Shaping a minibinder for a DUF6953 family protein

The target is a DUF6953 family protein from Hyphomicrobiales, possibly just one domain of it: MAEADIDKQDGEHSVFEKAAKWMHEALQEKGYLDQGVAVASIRRLFGQDVTYQNENGNLAISKKVLKLFKKLTEDDFVWDKSDRAWKKRTARHKPGRQQD

The starting design is an 84-residue minibinder: NLALVLRLMLANPAFFDYVMDRYQEKMRRRGRLSRRVRRAFNRLIRLYLRYVASGGSAAEAAESEDFDEEFGDDDDFDFFNFLQ

The site centres on a target helix carrying Gly36, Val37, Ala40 and Arg44, with nearby strands contributing Tyr32, Asp34 and Leu59, and a loop adding Ser82 and Asp83. The binder meets it with its second and third helices. Nothing here is measured: every structure and every effect on binding is a model's prediction.

Each candidate is made from, and compared with, the best design so far, called the template. Substitutions always refer to the binder.

1. Problem: What does Arg28Leu do in helix 2, where the arginine rests against target Lys30 and Tyr32? Solution: The candidate is predicted to bind better and becomes the template. Leucine keeps both contacts, while binder Arg32 reaches target Ser82 and binder Leu49 trades target Ala40 for Arg43. Removing a positive charge beside the target's lysine may help.

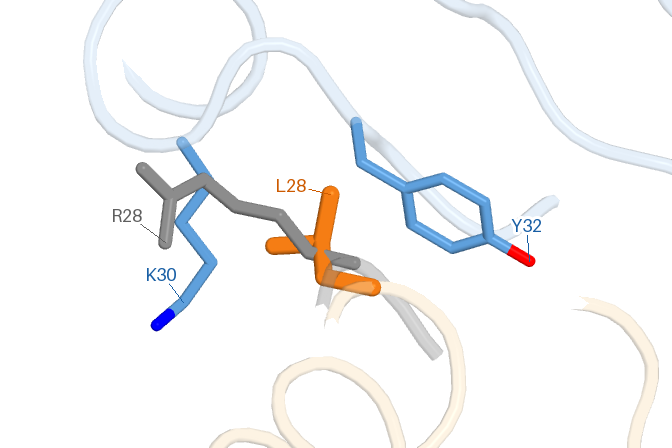
Arg28Leu beside target Lys30 and Tyr32, with the old side chain gray, the new one orange and target residues blue. Here and below, any dashes link polar atoms that lie close in one sampled model; the description keeps to bonds found in a majority of the models.

2. Problem: In helix 3, Phe41 lies on target Val37 and Arg46 grazes target Asn58. How does Phe41Arg + Arg46Tyr fare? Solution: Predicted affinity falls sharply, and the model cannot place the binder reliably. Putting a charge against a valine is a plausible cause, though either substitution could be responsible.

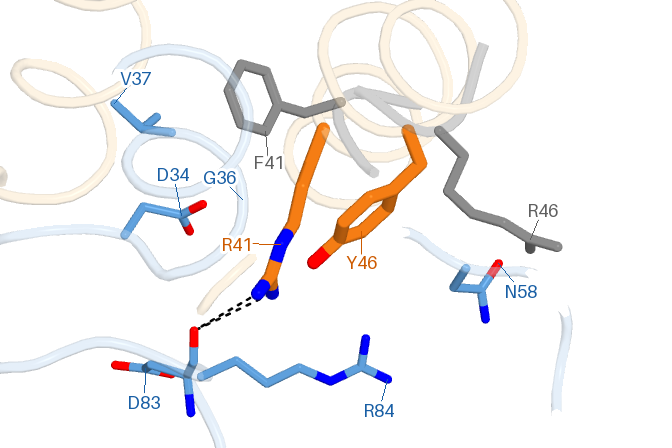
Phe41Arg + Arg46Tyr, with target residues including Val37 and Asn58.

3. Problem: What follows from Pro13Ile + Met27Glu in helix 2, where the proline brushes target Arg44 and the methionine meets target Tyr32? Solution: The pair is predicted to be very harmful, leaving no trustworthy pose. Glutamate may be a poor partner for the aromatic ring, but its effect cannot be separated from the loss of proline.

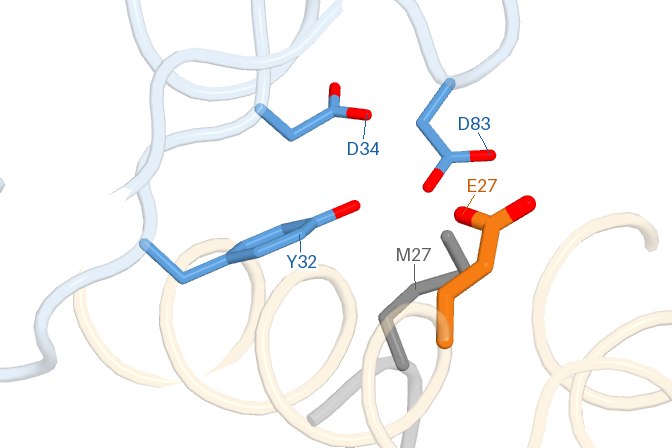
Met27Glu laid onto the earlier pose, near target Tyr32, Asp34 and Asp83.

4. Problem: Glu25 forms a salt bridge with target Lys30, and Leu28 touches that lysine and target Tyr32. What about Glu25Ala + Leu28Ile? Solution: Predicted affinity is about the same, and the template stays. Isoleucine preserves leucine's contacts, alanine has no lasting partner, and binder Arg32 lets go of target Ser82 and Asp83. These polar links seem dispensable, unless isoleucine makes up for them.

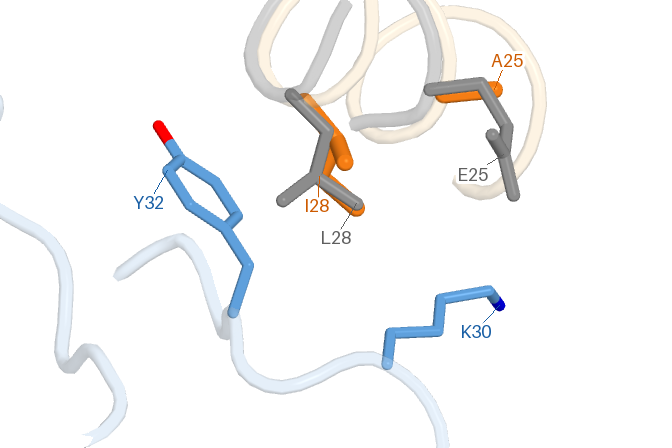
Glu25Ala + Leu28Ile, with target Lys30 and Tyr32.

5. Problem: Gln24, in helix 2, nestles among target Tyr32, Asp34 and Val37 and hydrogen-bonds to the Asp34 backbone. What does Gln24Thr do? Solution: This candidate is predicted to bind far worse. The binder shifts, and threonine touches only target Lys30. It is probably too short to make the backbone bond that glutamine's amide supplies.

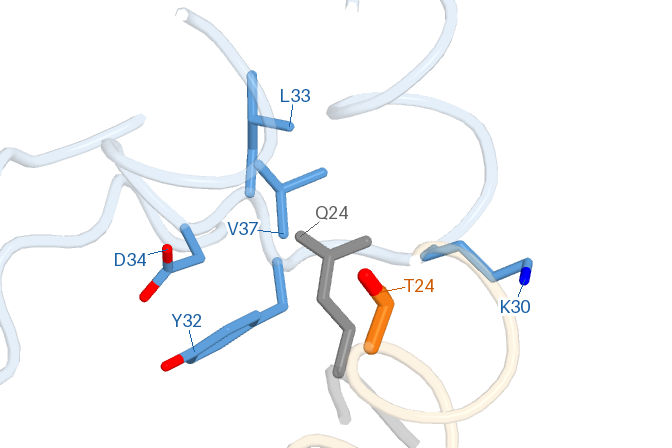
Gln24Thr, with target Lys30, Tyr32, Leu33, Asp34 and Val37.

6. Problem: How does the interface respond to Met20Arg, at a helix 2 position that covers target Val37? Solution: Predicted affinity drops steeply, and no dependable pose emerges. Arginine likely brings charge onto a nonpolar patch, with target Arg44 nearby to repel it.

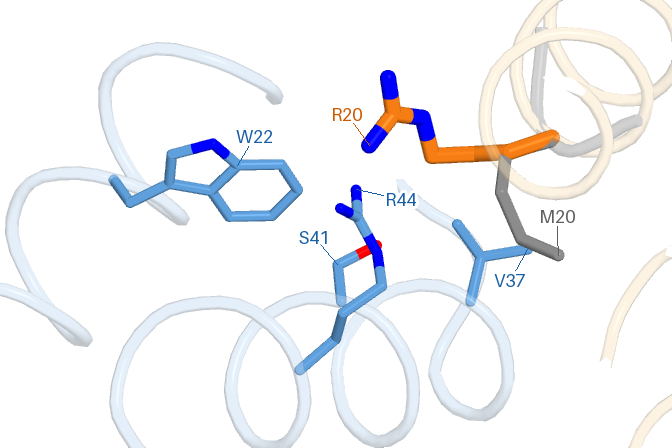
Met20Arg, with target Trp22, Val37, Ser41 and Arg44.

7. Problem: With Glu25 paired to target Lys30 and Phe41 against target Val37, what comes of Glu25Asp + Phe41His? Solution: The combination is predicted to bind worse. Aspartate keeps the salt bridge, but histidine only skims target Asp34 and Val37. The smaller, more polar ring is the likelier cause, although it is not tested alone.

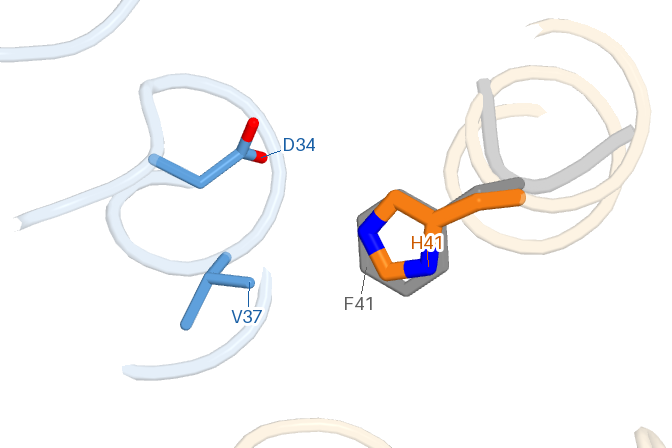
Phe41His near target Asp34 and Val37.

8. Problem: Ile45, in helix 3, sits over target Gly36 and Ala40. What is the effect of Ile45Lys? Solution: It is predicted to be harmful. Lysine leaves those small residues to form a salt bridge with target Asp34, and binder Phe16 loses target Ser41 and Arg44. The new charge pair apparently cannot repay the lost packing.

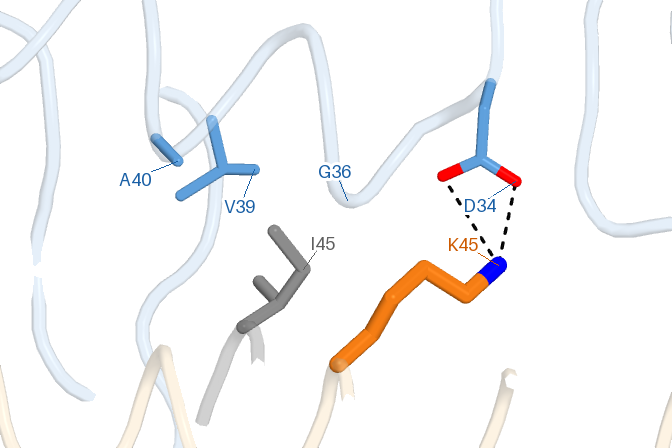
Ile45Lys, with target Asp34, Gly36, Val39 and Ala40.

9. Problem: What happens with Phe16Ile, where the helix 2 ring spans target Ala40, Ser41 and Arg44? Solution: Binding is predicted to be much worse. Isoleucine finds no consistent contact, and binder Tyr48 also loses target Ala40. Hydrophobicity alone seems insufficient here without the ring's reach and breadth.

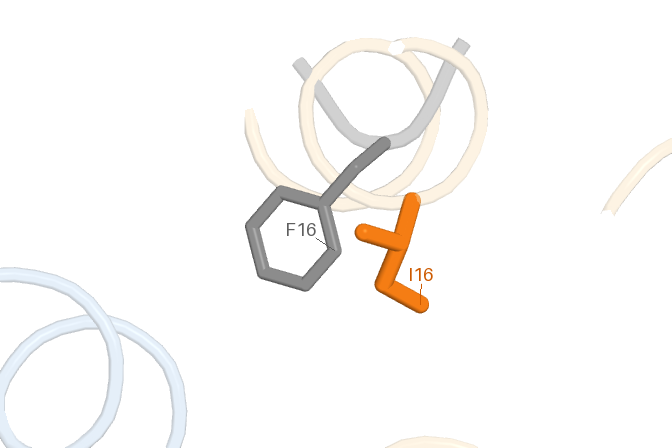
Phe16Ile, with the old binder laid onto the new pose and no target residue close enough to draw.

10. Problem: Met27 leans on target Tyr32, and Tyr48, in helix 3, on target Ala40. How does Met27Tyr + Tyr48Met perform? Solution: Predicted affinity falls a long way, and the binder's placement becomes uncertain. A rigid ring might crowd position 27, or methionine might cover the alanine poorly; the pair leaves this unresolved.

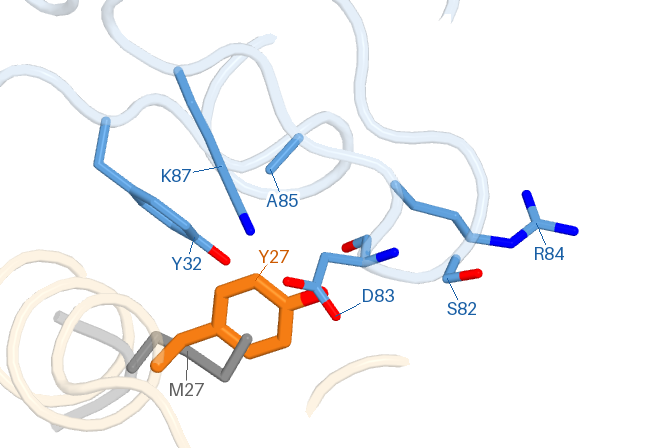
Met27Tyr laid onto the earlier pose, near target Tyr32 and residues including Ser82, Asp83 and Arg84.

11. Problem: What does Pro13Glu + Glu25Gln do, given proline's faint contact with target Arg44 and glutamate's bridge to target Lys30? Solution: The candidate is predicted to bind far worse. Glu13 gains a salt bridge to that arginine, while Gln25 holds nothing steadily. The contacts hardly explain so large a drop. Since candidate 4 tolerates losing the Lys30 bridge, proline may matter for shaping the start of helix 2.

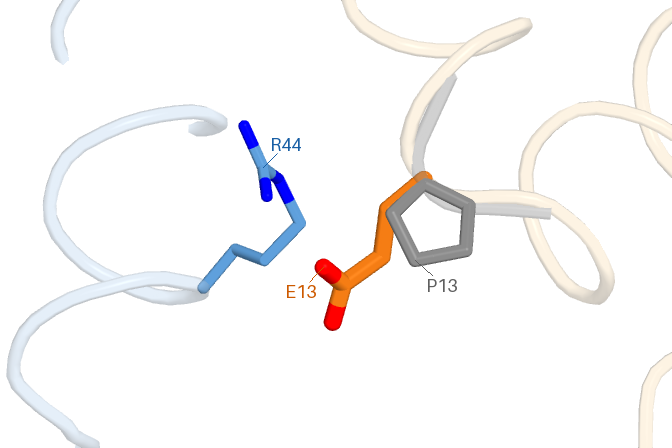
Pro13Glu beside target Arg44.

12. Problem: Arg38, in helix 3, hydrogen-bonds to the backbone of target Ser82. What follows from Arg38Tyr? Solution: The substitution is predicted to be very harmful. Tyrosine merely brushes target Ser82, Asp83 and Arg84, and binder Arg32 loses the same loop. A flexible, positive hydrogen-bond donor probably suits this aspartate-bearing loop better than a ring does.

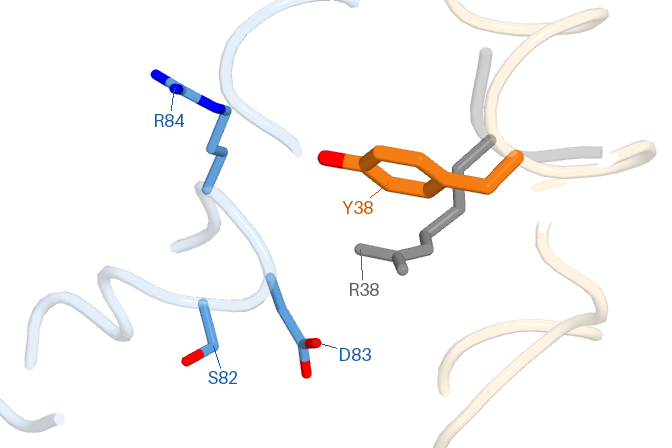
Arg38Tyr beside target Ser82, Asp83 and Arg84.

13. Problem: How does Ile45Met change the fit over target Gly36 and Ala40? Solution: Predicted affinity falls greatly. The pose moves, methionine lies on target Gly36 and Val37, and binder Phe16 parts from target Ser41 and Arg44. A long, flexible chain may fail to hold the helices in register.

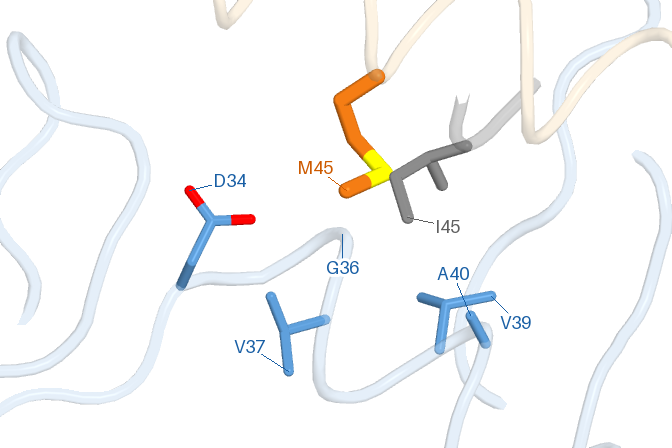
Ile45Met, with target Asp34, Gly36, Val37, Val39 and Ala40.

14. Problem: And what of Ile45Leu, which puts an isomer at that same Gly36 and Ala40 patch of the target? Solution: It is predicted to bind worse. Leucine keeps Gly36 but misses Ala40, which binder Leu49 picks up. All three replacements at position 45 lose the alanine, suggesting that isoleucine's branch near the backbone is what fits.

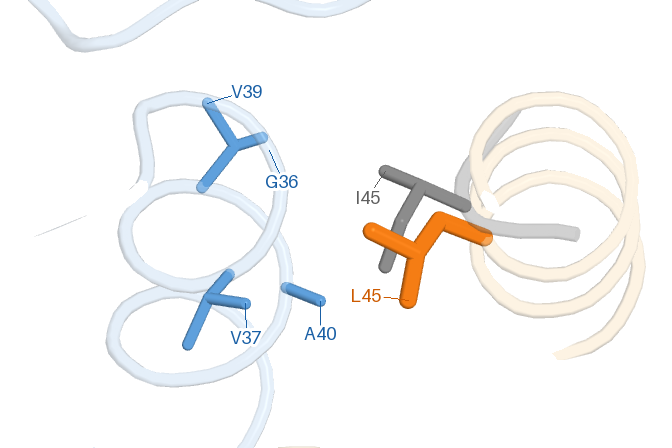
Ile45Leu, with target Gly36, Val37, Val39 and Ala40.

15. Problem: Further along helix 3, Leu49 contacts target Val39, Arg43 and Leu59, while Val52 just reaches that arginine. What does Leu49Val + Val52Tyr bring? Solution: Binding is predicted to be far worse, with no convincing pose. Valine could leave a gap, tyrosine could clash, or both.

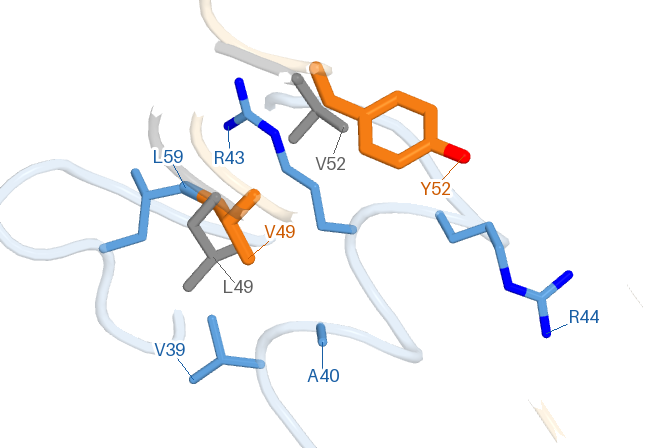
Leu49Val + Val52Tyr, with target Val39, Ala40, Arg43, Arg44 and Leu59.

16. Problem: Leu28 touches target Lys30 and Tyr32, while the binder's own Val37, in helix 3, has no regular target contact. What does Leu28Arg + Val37Pro do? Solution: Predicted affinity rises, and this becomes the template. Arg28 touches only target Tyr32, and proline has no steady partner. Binder Tyr23 gains target Asp34 and binder Phe41 gains target Gly36, while Glu25 and Arg32 of the binder lose their salt bridges. Proline may act indirectly, by stiffening the early part of helix 3.

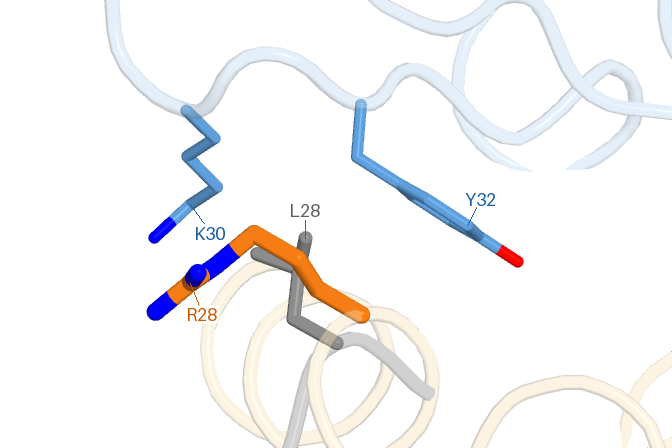
Leu28Arg beside target Lys30 and Tyr32.

The best design overall is candidate 16: NLALVLRLMLANPAFFDYVMDRYQEKMRRRGRLSRRPRRAFNRLIRLYLRYVASGGSAAEAAESEDFDEEFGDDDDFDFFNFLQ

It is predicted to bind far better than the starting design, with a confidently modelled interface. Because position 28 is arginine again, Val37Pro is the only net change and accounts for that predicted gain. Leucine at 28 is never tried alongside the proline.

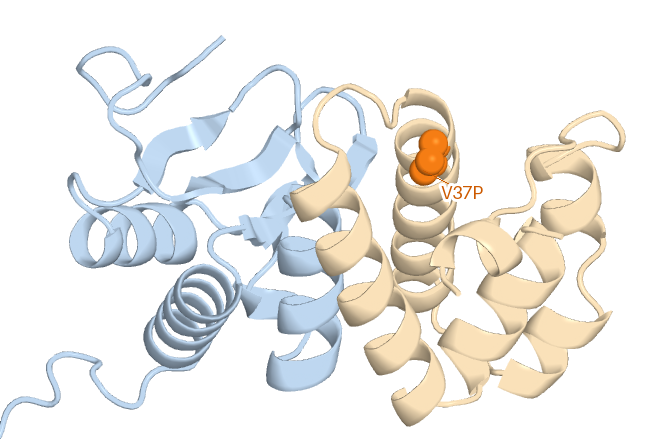
The final complex, with the target pale blue, the binder pale orange and the side chain that differs from the start as orange spheres.

What does this target want? The predictions favor closely fitted nonpolar side chains along its helix: a broad ring at binder position 16, methionine at 20 and isoleucine at 45. Paired substitutions suggest, less firmly, keeping binder Met27, Phe41, Tyr48 and Leu49. The favored polar anchors are binder Gln24, reaching the target Asp34 backbone, and binder Arg38, facing the target's Ser82 and Asp83 loop. Proline is favored at binder position 37 and possibly 13, while 25 and 28 look more forgiving.

The predictions argue against placing charge on target Val37, shortening the binder side chains at 16 or 24, reshaping the one at 45, or giving up close packing to gain a salt bridge.